The target is PTS sugar transporter subunit IIB from Fannyhessea vaginae.

Target sequence: MVKILLACSAGMSTSLLVNKMQTYAASKNIDASIEAKPVIEAKRCMNEWDIVLLGPQVRYMCKDFSELADESTCVDVIPPVSYGTMNGEAVVQFALEHLSNVTENK

Starting binder sequence: GRLERVAKRVIELAIEVARKHGFSEEVLREFTRELYKAVELMVKNGVTSPEIPADQSLMYFLYLLDKAGAKNADEIVEEARRLVDKYMASQ

Predicted complex (target, then binder):
Amino acid sequence: MVKILLACSAGMSTSLLVNKMQTYAASKNIDASIEAKPVIEAKRCMNEWDIVLLGPQVRYMCKDFSELADESTCVDVIPPVSYGTMNGEAVVQFALEHLSNVTENK
Amino acid sequence: GRLERVAKRVIELAIEVARKHGFSEEVLREFTRELYKAVELMVKNGVTSPEIPADQSLMYFLYLLDKAGAKNADEIVEEARRLVDKYMASQ
């Protein structure tokens, strides 16, 4: 099971993006756990996740999150084009590609 | 429909704020074109609620401001968000 955490606001548009990501993953038989949390909560639990994707409005925190990540957790920023167009498929593909690169480099 | 009317108003408010902060009309035209394209893609990706384009459009606007080198991009977006929130509350 792939664990994907969005670190941003847990508002209506974040909930919709998570829903679209979950729908895409299910349609492709991808076993994924996808959640969104406020930045403060995300920092506290981030190492329980395979990848943490920051919302564009908190992108300046990417370095801070990367420094807190252990070797099991990847950190990146949600692609702004994918976020700004509500493209859940693209966000899932971005996460899986990032994780595949990490696995390949082990 | 209503989604398109709301999106148009949100874009207009964002552009007016950018103009107030000194962006040239040429850059504003580019921002406008990009923001409308993003709305079209949101519709293709299944967005039907008028409220969703507002948030996504403002975050795409943030991206455009950063790409254009605005040092106060977050401040500009927050000013635009206040106007958008007021507009949405009046609907």

None of these binders has been made or tested; every structure and every effect on binding is a computed prediction.

Consider glutamine in place of Met42, which sits in the binder's second helix against target Thr85: is the predicted binding better, worse or equivalent? Far better, and this candidate becomes the working design. Gln42 still rests on Thr85 and adds a hydrogen bond to the target's Gly84 backbone, while binder Tyr60 also reaches Thr85. The amide probably helps by combining methionine's reach with a polar tip.

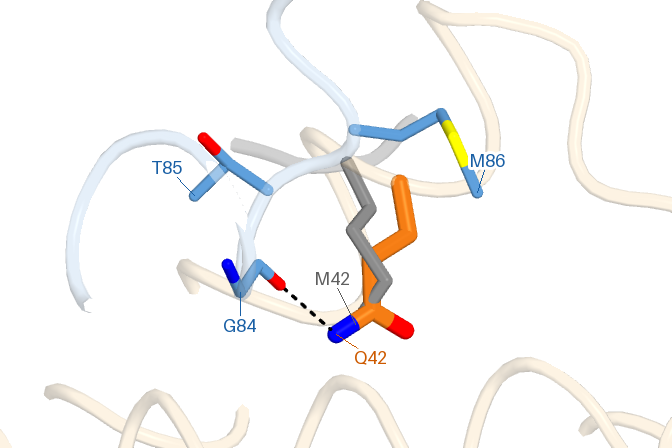
Glutamine (orange) in place of Met42 (gray), with target Gly84, Thr85 and Met86 in blue. Each close-up shows one of several predicted models, with close polar atoms joined by dashes; a bond that most other predictions lack is treated as absent in the text.

In the same helix, Asn45 hydrogen-bonds to the backbone of target Thr85 and touches Met86. If we drop methionine in place of Asn45 from the panel, do we miss a better binder? No, predicted binding declines sharply. Met45 keeps the Met86 contact but loses the hydrogen bond, a likely cause of the decline. Binder Gln42 and Val47 also lose their contacts with Thr85 and Met86, respectively.

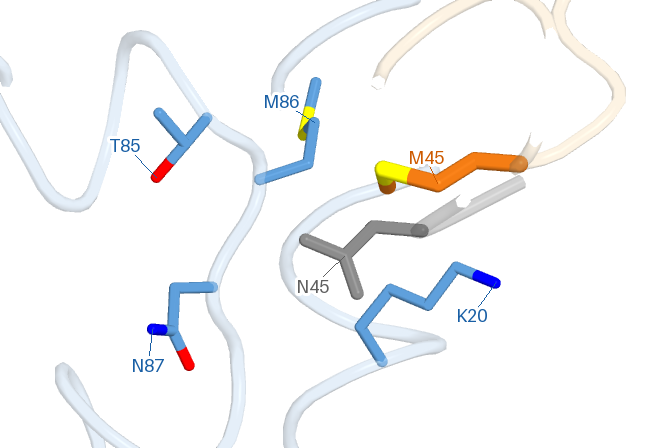
Methionine in place of Asn45, with target Lys20, Thr85, Met86 and Asn87.

Ser49, in a binder loop, only grazes target Met12. With lysine in place of Ser49, is the candidate expected to bind more tightly than the working design? Yes, and we carry it forward. Lys49 lies against Met12, and binder Leu62 gains contact with target Pro80. Lysine's long hydrocarbon stem plausibly covers a methionine that serine can hardly reach.

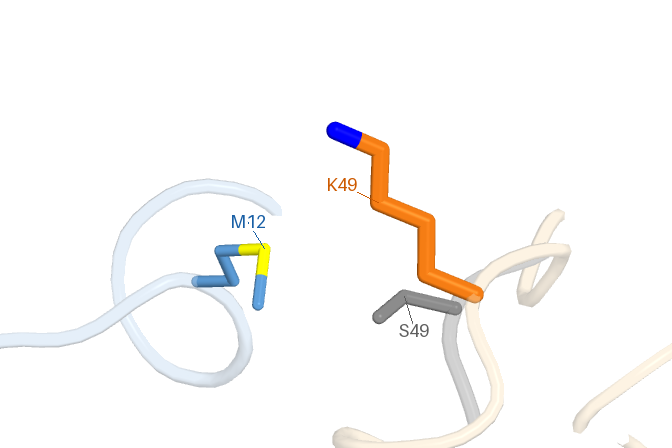
Lysine in place of Ser49, with target Met12.

Asp55, in the binder's third helix, hydrogen-bonds to target Ser13, Gln57 and Tyr83. Can you tell me whether glutamine in place of Asp55 improves predicted binding? No, it falls steeply. Of those bonds, Gln55 keeps only the one to Ser13, although binder Gln56 picks up a bond to the Tyr83 backbone. The short, charged carboxylate seems to fit this cluster of hydrogen-bond donors in a way the longer, neutral amide cannot.

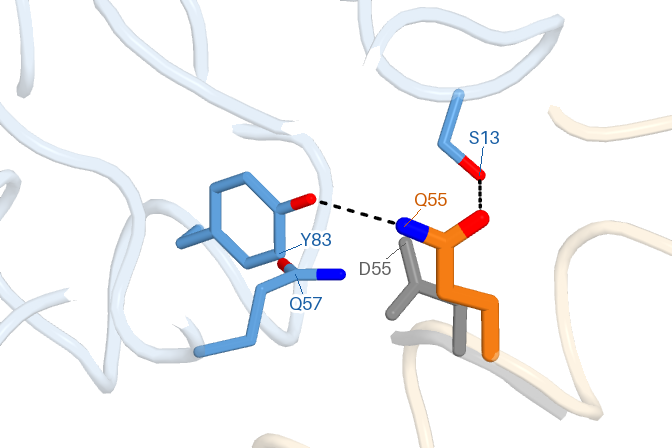
Glutamine in place of Asp55, with target Ser13, Gln57 and Tyr83.

Now evaluate glutamine in place of Glu78, a residue of the binder's fourth helix with no lasting target contact: better, worse or equivalent? Equivalent in the prediction, so Glu78 stays. The glutamine also makes no steady contact, which is presumably why removing the charge matters so little.

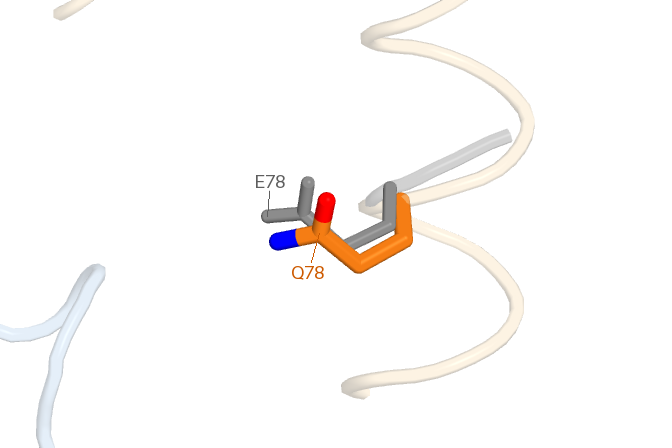
Glutamine in place of Glu78, with no target residue near enough to show.

Val39, in the binder's second helix, has no steady contact with the target either. Would passing over phenylalanine in place of Val39 cost us a better binder? No, it is predicted to bind about the same, and we keep valine. The ring finds no partner on the target, so its extra surface apparently adds nothing.

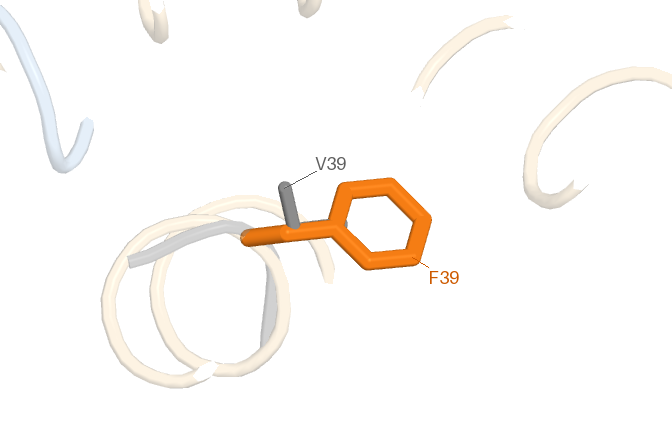
Phenylalanine in place of Val39, with no target residue within range.

Along that helix, Leu41 leans on target Thr85. Does isoleucine in place of Leu41 give tighter modelled binding? No, it is essentially unchanged, and leucine remains. Ile41 touches the same threonine, and binder Gln56 gains a hydrogen bond to the target's Met86 backbone without evident benefit. Either nonpolar side chain seems able to do this job.

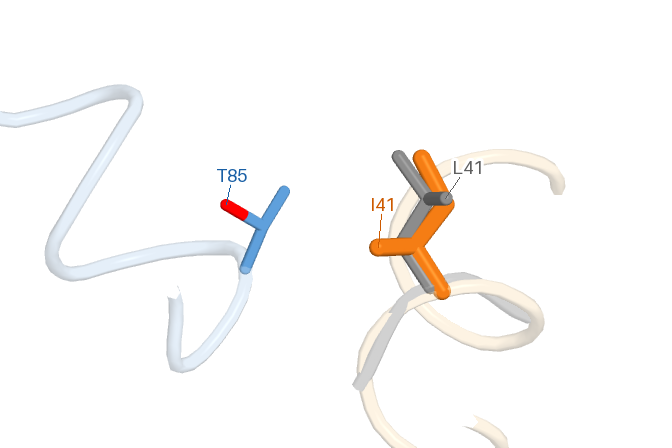
Isoleucine in place of Leu41, with target Thr85.

Gln56, in the binder's third helix, lies against target Tyr83, Gly84 and Met86. Compared with the working design, does alanine in place of Gln56 improve computed binding? Yes, it does, and alanine joins the working design. Ala56 touches only Gly84, but binder Ile52 gains contacts with target Leu16 and Met86, while binder Asn45 loses a backbone hydrogen bond to target Lys20. A small residue may let the helix settle so that its neighbor packs more fully.

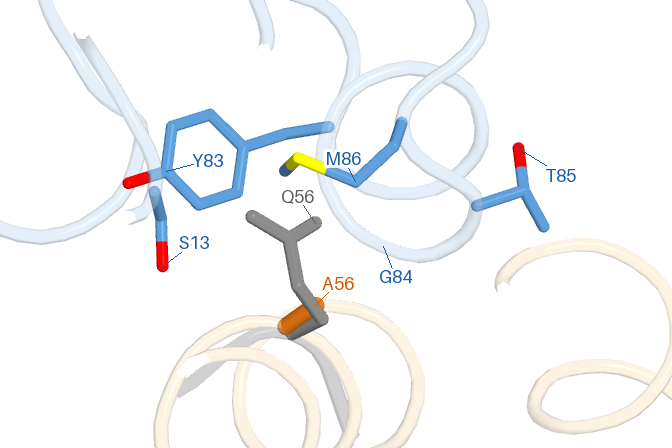
Alanine in place of Gln56, with target Ser13, Tyr83, Gly84, Thr85 and Met86.

Return to binder Gln42, which bonds to the target's Gly84 backbone and rests on Thr85. Is threonine in place of Gln42 better, worse or equivalent? Far worse, by prediction, so glutamine stays. Thr42 retains both interactions, though binder Ile52 loses touch with target Ser13. The contacts do not explain so large a decline. Perhaps the shorter, branched side chain makes its bond only at some cost to the fit.

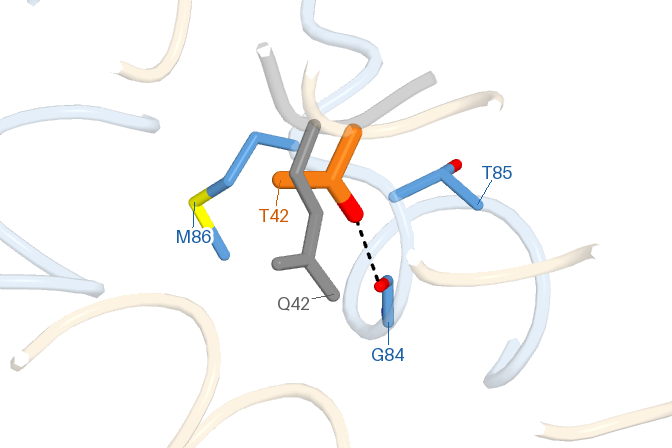
Threonine in place of Gln42, with target Gly84, Thr85 and Met86.

Binder Asn45 still bonds to the backbone of target Thr85 and touches Met86. Suppose we set aside histidine in place of Asn45: are we missing a better binder? No, predicted binding is about level, and asparagine remains. His45 preserves both interactions and also touches target Asn87. Histidine keeps the hydrogen bond and is tolerated, whereas methionine loses it and is not, which suggests that this bond is what the position needs.

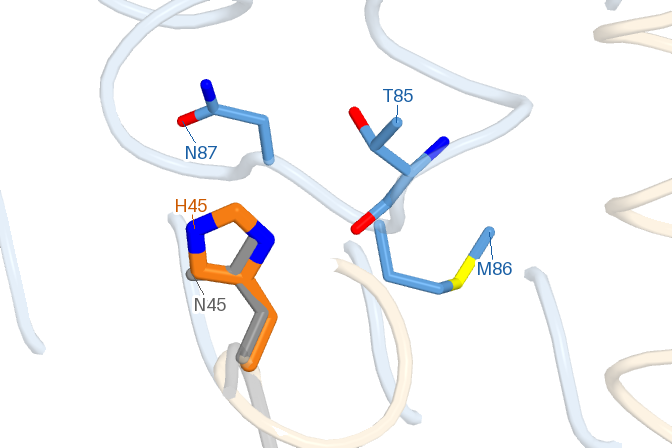
Histidine in place of Asn45, with target Thr85, Met86 and Asn87.

In the binder's loop, Val47 nestles against target Leu16 and Met86. Is the candidate with tyrosine in place of Val47 predicted to bind more tightly? No, more weakly, so valine stays. Tyr47 keeps both contacts, reaches target Lys20 and hydrogen-bonds to the Leu16 backbone. Binder Asn45 regains its bond to Lys20, and Ala56 touches Met86. Yet binder Lys49 comes off Met12, hinting that the bulky ring shifts the loop at a cost the new contacts cannot repay.

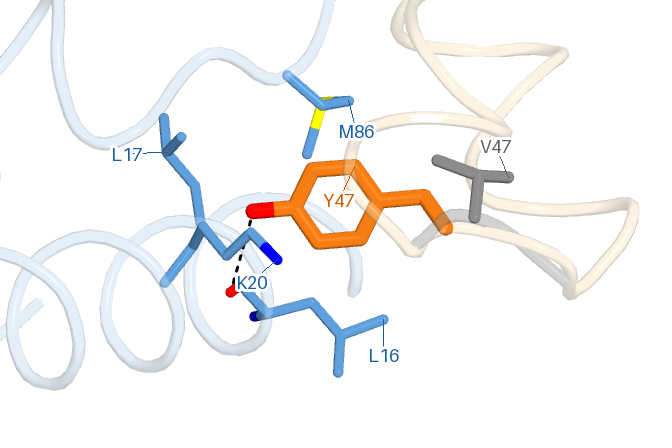
Tyrosine in place of Val47, with target Leu16, Leu17, Lys20 and Met86.

Ala73, in the binder's fourth helix, just brushes target Arg59. Would you say that proline in place of Ala73 improves predicted binding? No, it is on a par, and we keep alanine. Proline makes the same glancing contact, so the position seems too peripheral for this edit to register.

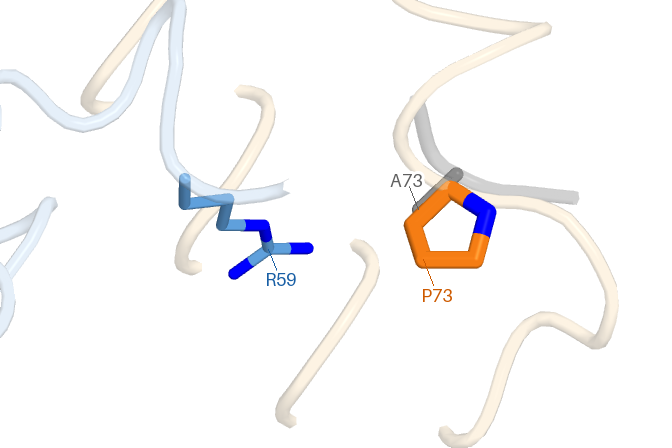
Proline in place of Ala73, with target Arg59.

Take alanine in place of Pro53, a residue early in the binder's third helix with no steady target contact: better, worse or equivalent? Better in the prediction, and it enters the working design. Ala53 has no steady contact either, so contacts cannot account for the gain. Alanine favors helices and frees the backbone from proline's ring, which might help position binder Ile52 and Asp55.

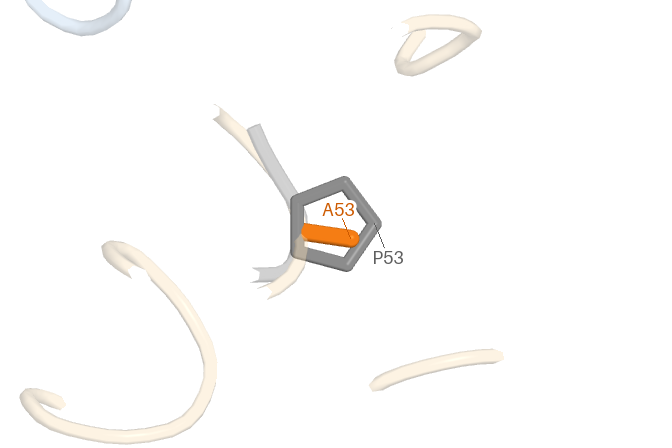
Alanine in place of Pro53, with no target residue close enough to appear.

Next door, binder Ile52 touches target Met12, Ser13, Leu16 and Met86. If histidine in place of Ile52 leaves the panel, does a better binder go with it? No, predicted binding declines, and isoleucine stays. His52 touches only Ser13, and binder Lys49 loses Met12, although Asn45 recovers its bond to Lys20. A flat, polar ring is probably a poor match for this greasy patch of methionines and leucine.

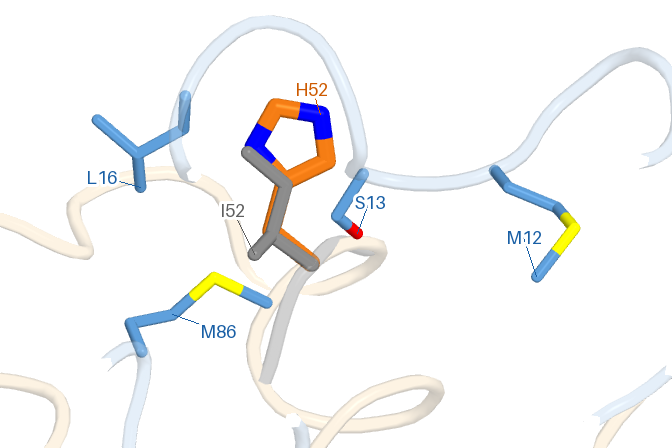
Histidine in place of Ile52, with target Met12, Ser13, Leu16 and Met86.

Binder Val39 still makes no lasting target contact, but the working design now carries Ala53 and Ala56. In this setting, does phenylalanine in place of Val39 tighten modelled binding? No, it is essentially unchanged, and valine remains. The ring again finds no partner. Binder Asn45 bonds to target Lys20 and binder Glu51 touches Met12, apparently to little effect.

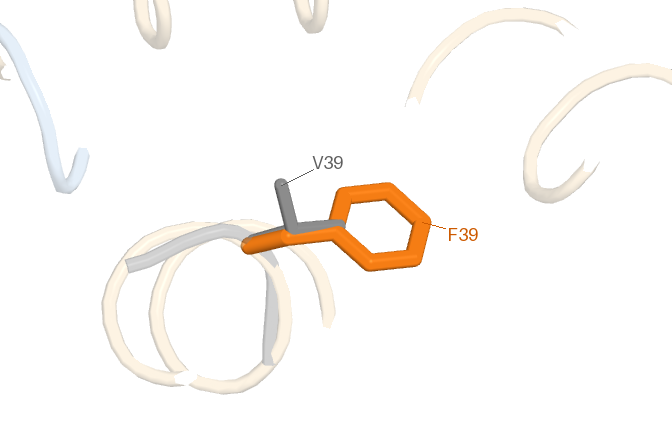
Phenylalanine in place of Val39, with no target residue near enough to draw.

Tyr60, in the binder's third helix, spans target Val81, Gly84 and Thr85. Can you judge whether valine in place of Tyr60 improves on the working design? No, computed binding declines, so tyrosine stays. Val60 reaches only Gly84, while binder Ile52 loses target Met86 and binder Tyr63 loses Pro80. The broad ring likely covers a stretch of target helix that valine is too small to bridge.

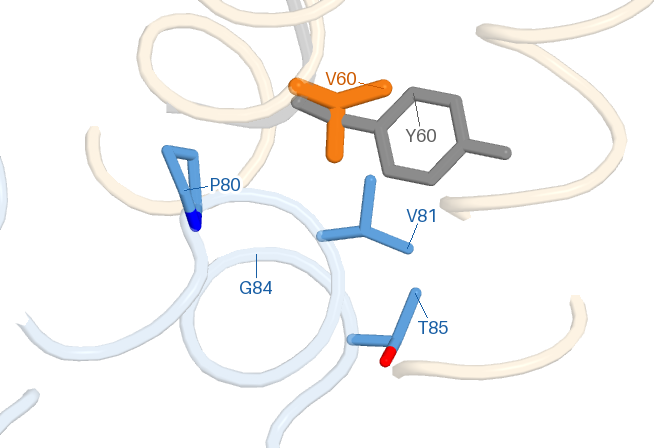
Valine in place of Tyr60, with target Pro80, Val81, Gly84 and Thr85.

Binder Met59 lies against target Pro56, Gln57 and Tyr83. How does arginine in place of Met59 rate: better, worse or equivalent? Far worse in the prediction, and methionine is retained. The arginine gives up packing against Pro56 and Gln57 and hydrogen-bonds to Ser13, Gln57 and Tyr83, the very partners of binder Asp55. That aspartate loses its bonds to Gln57 and its hold on Tyr83. Despite small gains elsewhere, the arginine appears to disrupt a favorable network while putting a charge where a nonpolar chain fits.

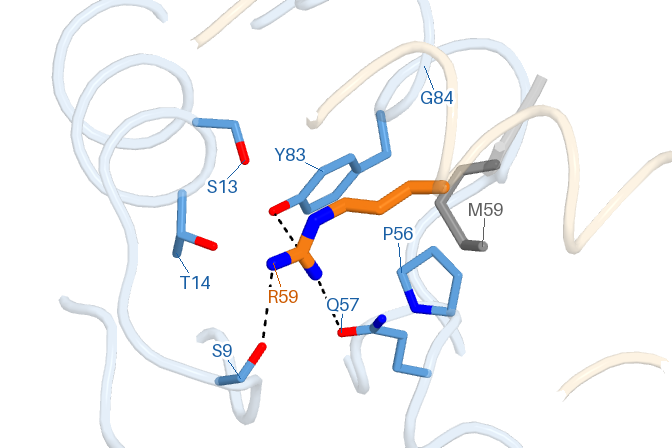
Arginine in place of Met59, with target Ser9, Ser13, Thr14, Pro56, Gln57, Tyr83 and Gly84.

Which design, then, is best overall? It carries glutamine in place of Met42, lysine in place of Ser49, alanine in place of Pro53 and alanine in place of Gln56, and it is predicted to bind far better than the starting binder.

Its sequence is: GRLERVAKRVIELAIEVARKHGFSEEVLREFTRELYKAVELQVKNGVTKPEIAADASLMYFLYLLDKAGAKNADEIVEEARRLVDKYMASQ

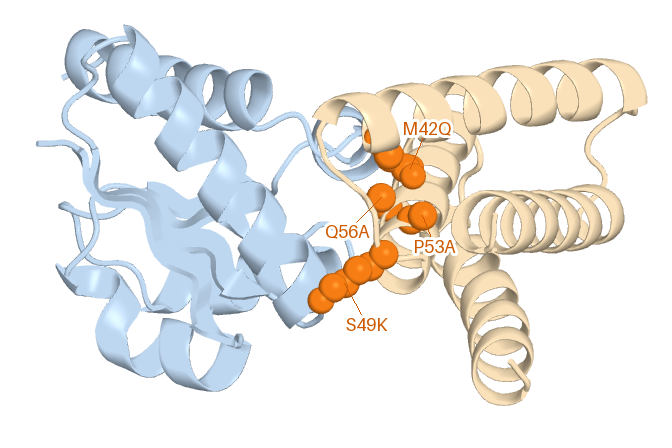
The whole final complex, with the target in pale blue, the binder in pale orange and the side chains that differ from the start as orange spheres.

So what does this target want? The predictions favor polar side chains that meet its backbone at Gly84 and Thr85: glutamine at binder position 42, and asparagine or histidine at 45. They favor aspartate at 55 for target Ser13, Gln57 and Tyr83, with nonpolar methionine alongside at 59. The target's Met12, Leu16 and Met86 patch suits isoleucine at 52, compact valine at 47 and the long stem of lysine at 49. A broad ring at 60 covers target Val81 through Thr85, leucine or isoleucine serves at 41, and alanine is preferred at 53 and 56. Binder Leu62 and Tyr63 pack around target Pro80, and binder Asp66 and Asp74 form salt bridges with target Arg59, though no candidate tests these positions.

The predictions discourage threonine at binder position 42, losing the hydrogen bond at 45, bulk at 47, a polar ring at 52, a longer neutral amide at 55, arginine at 59 and a small side chain at 60. They favor preserving the existing network over adding contacts that displace it.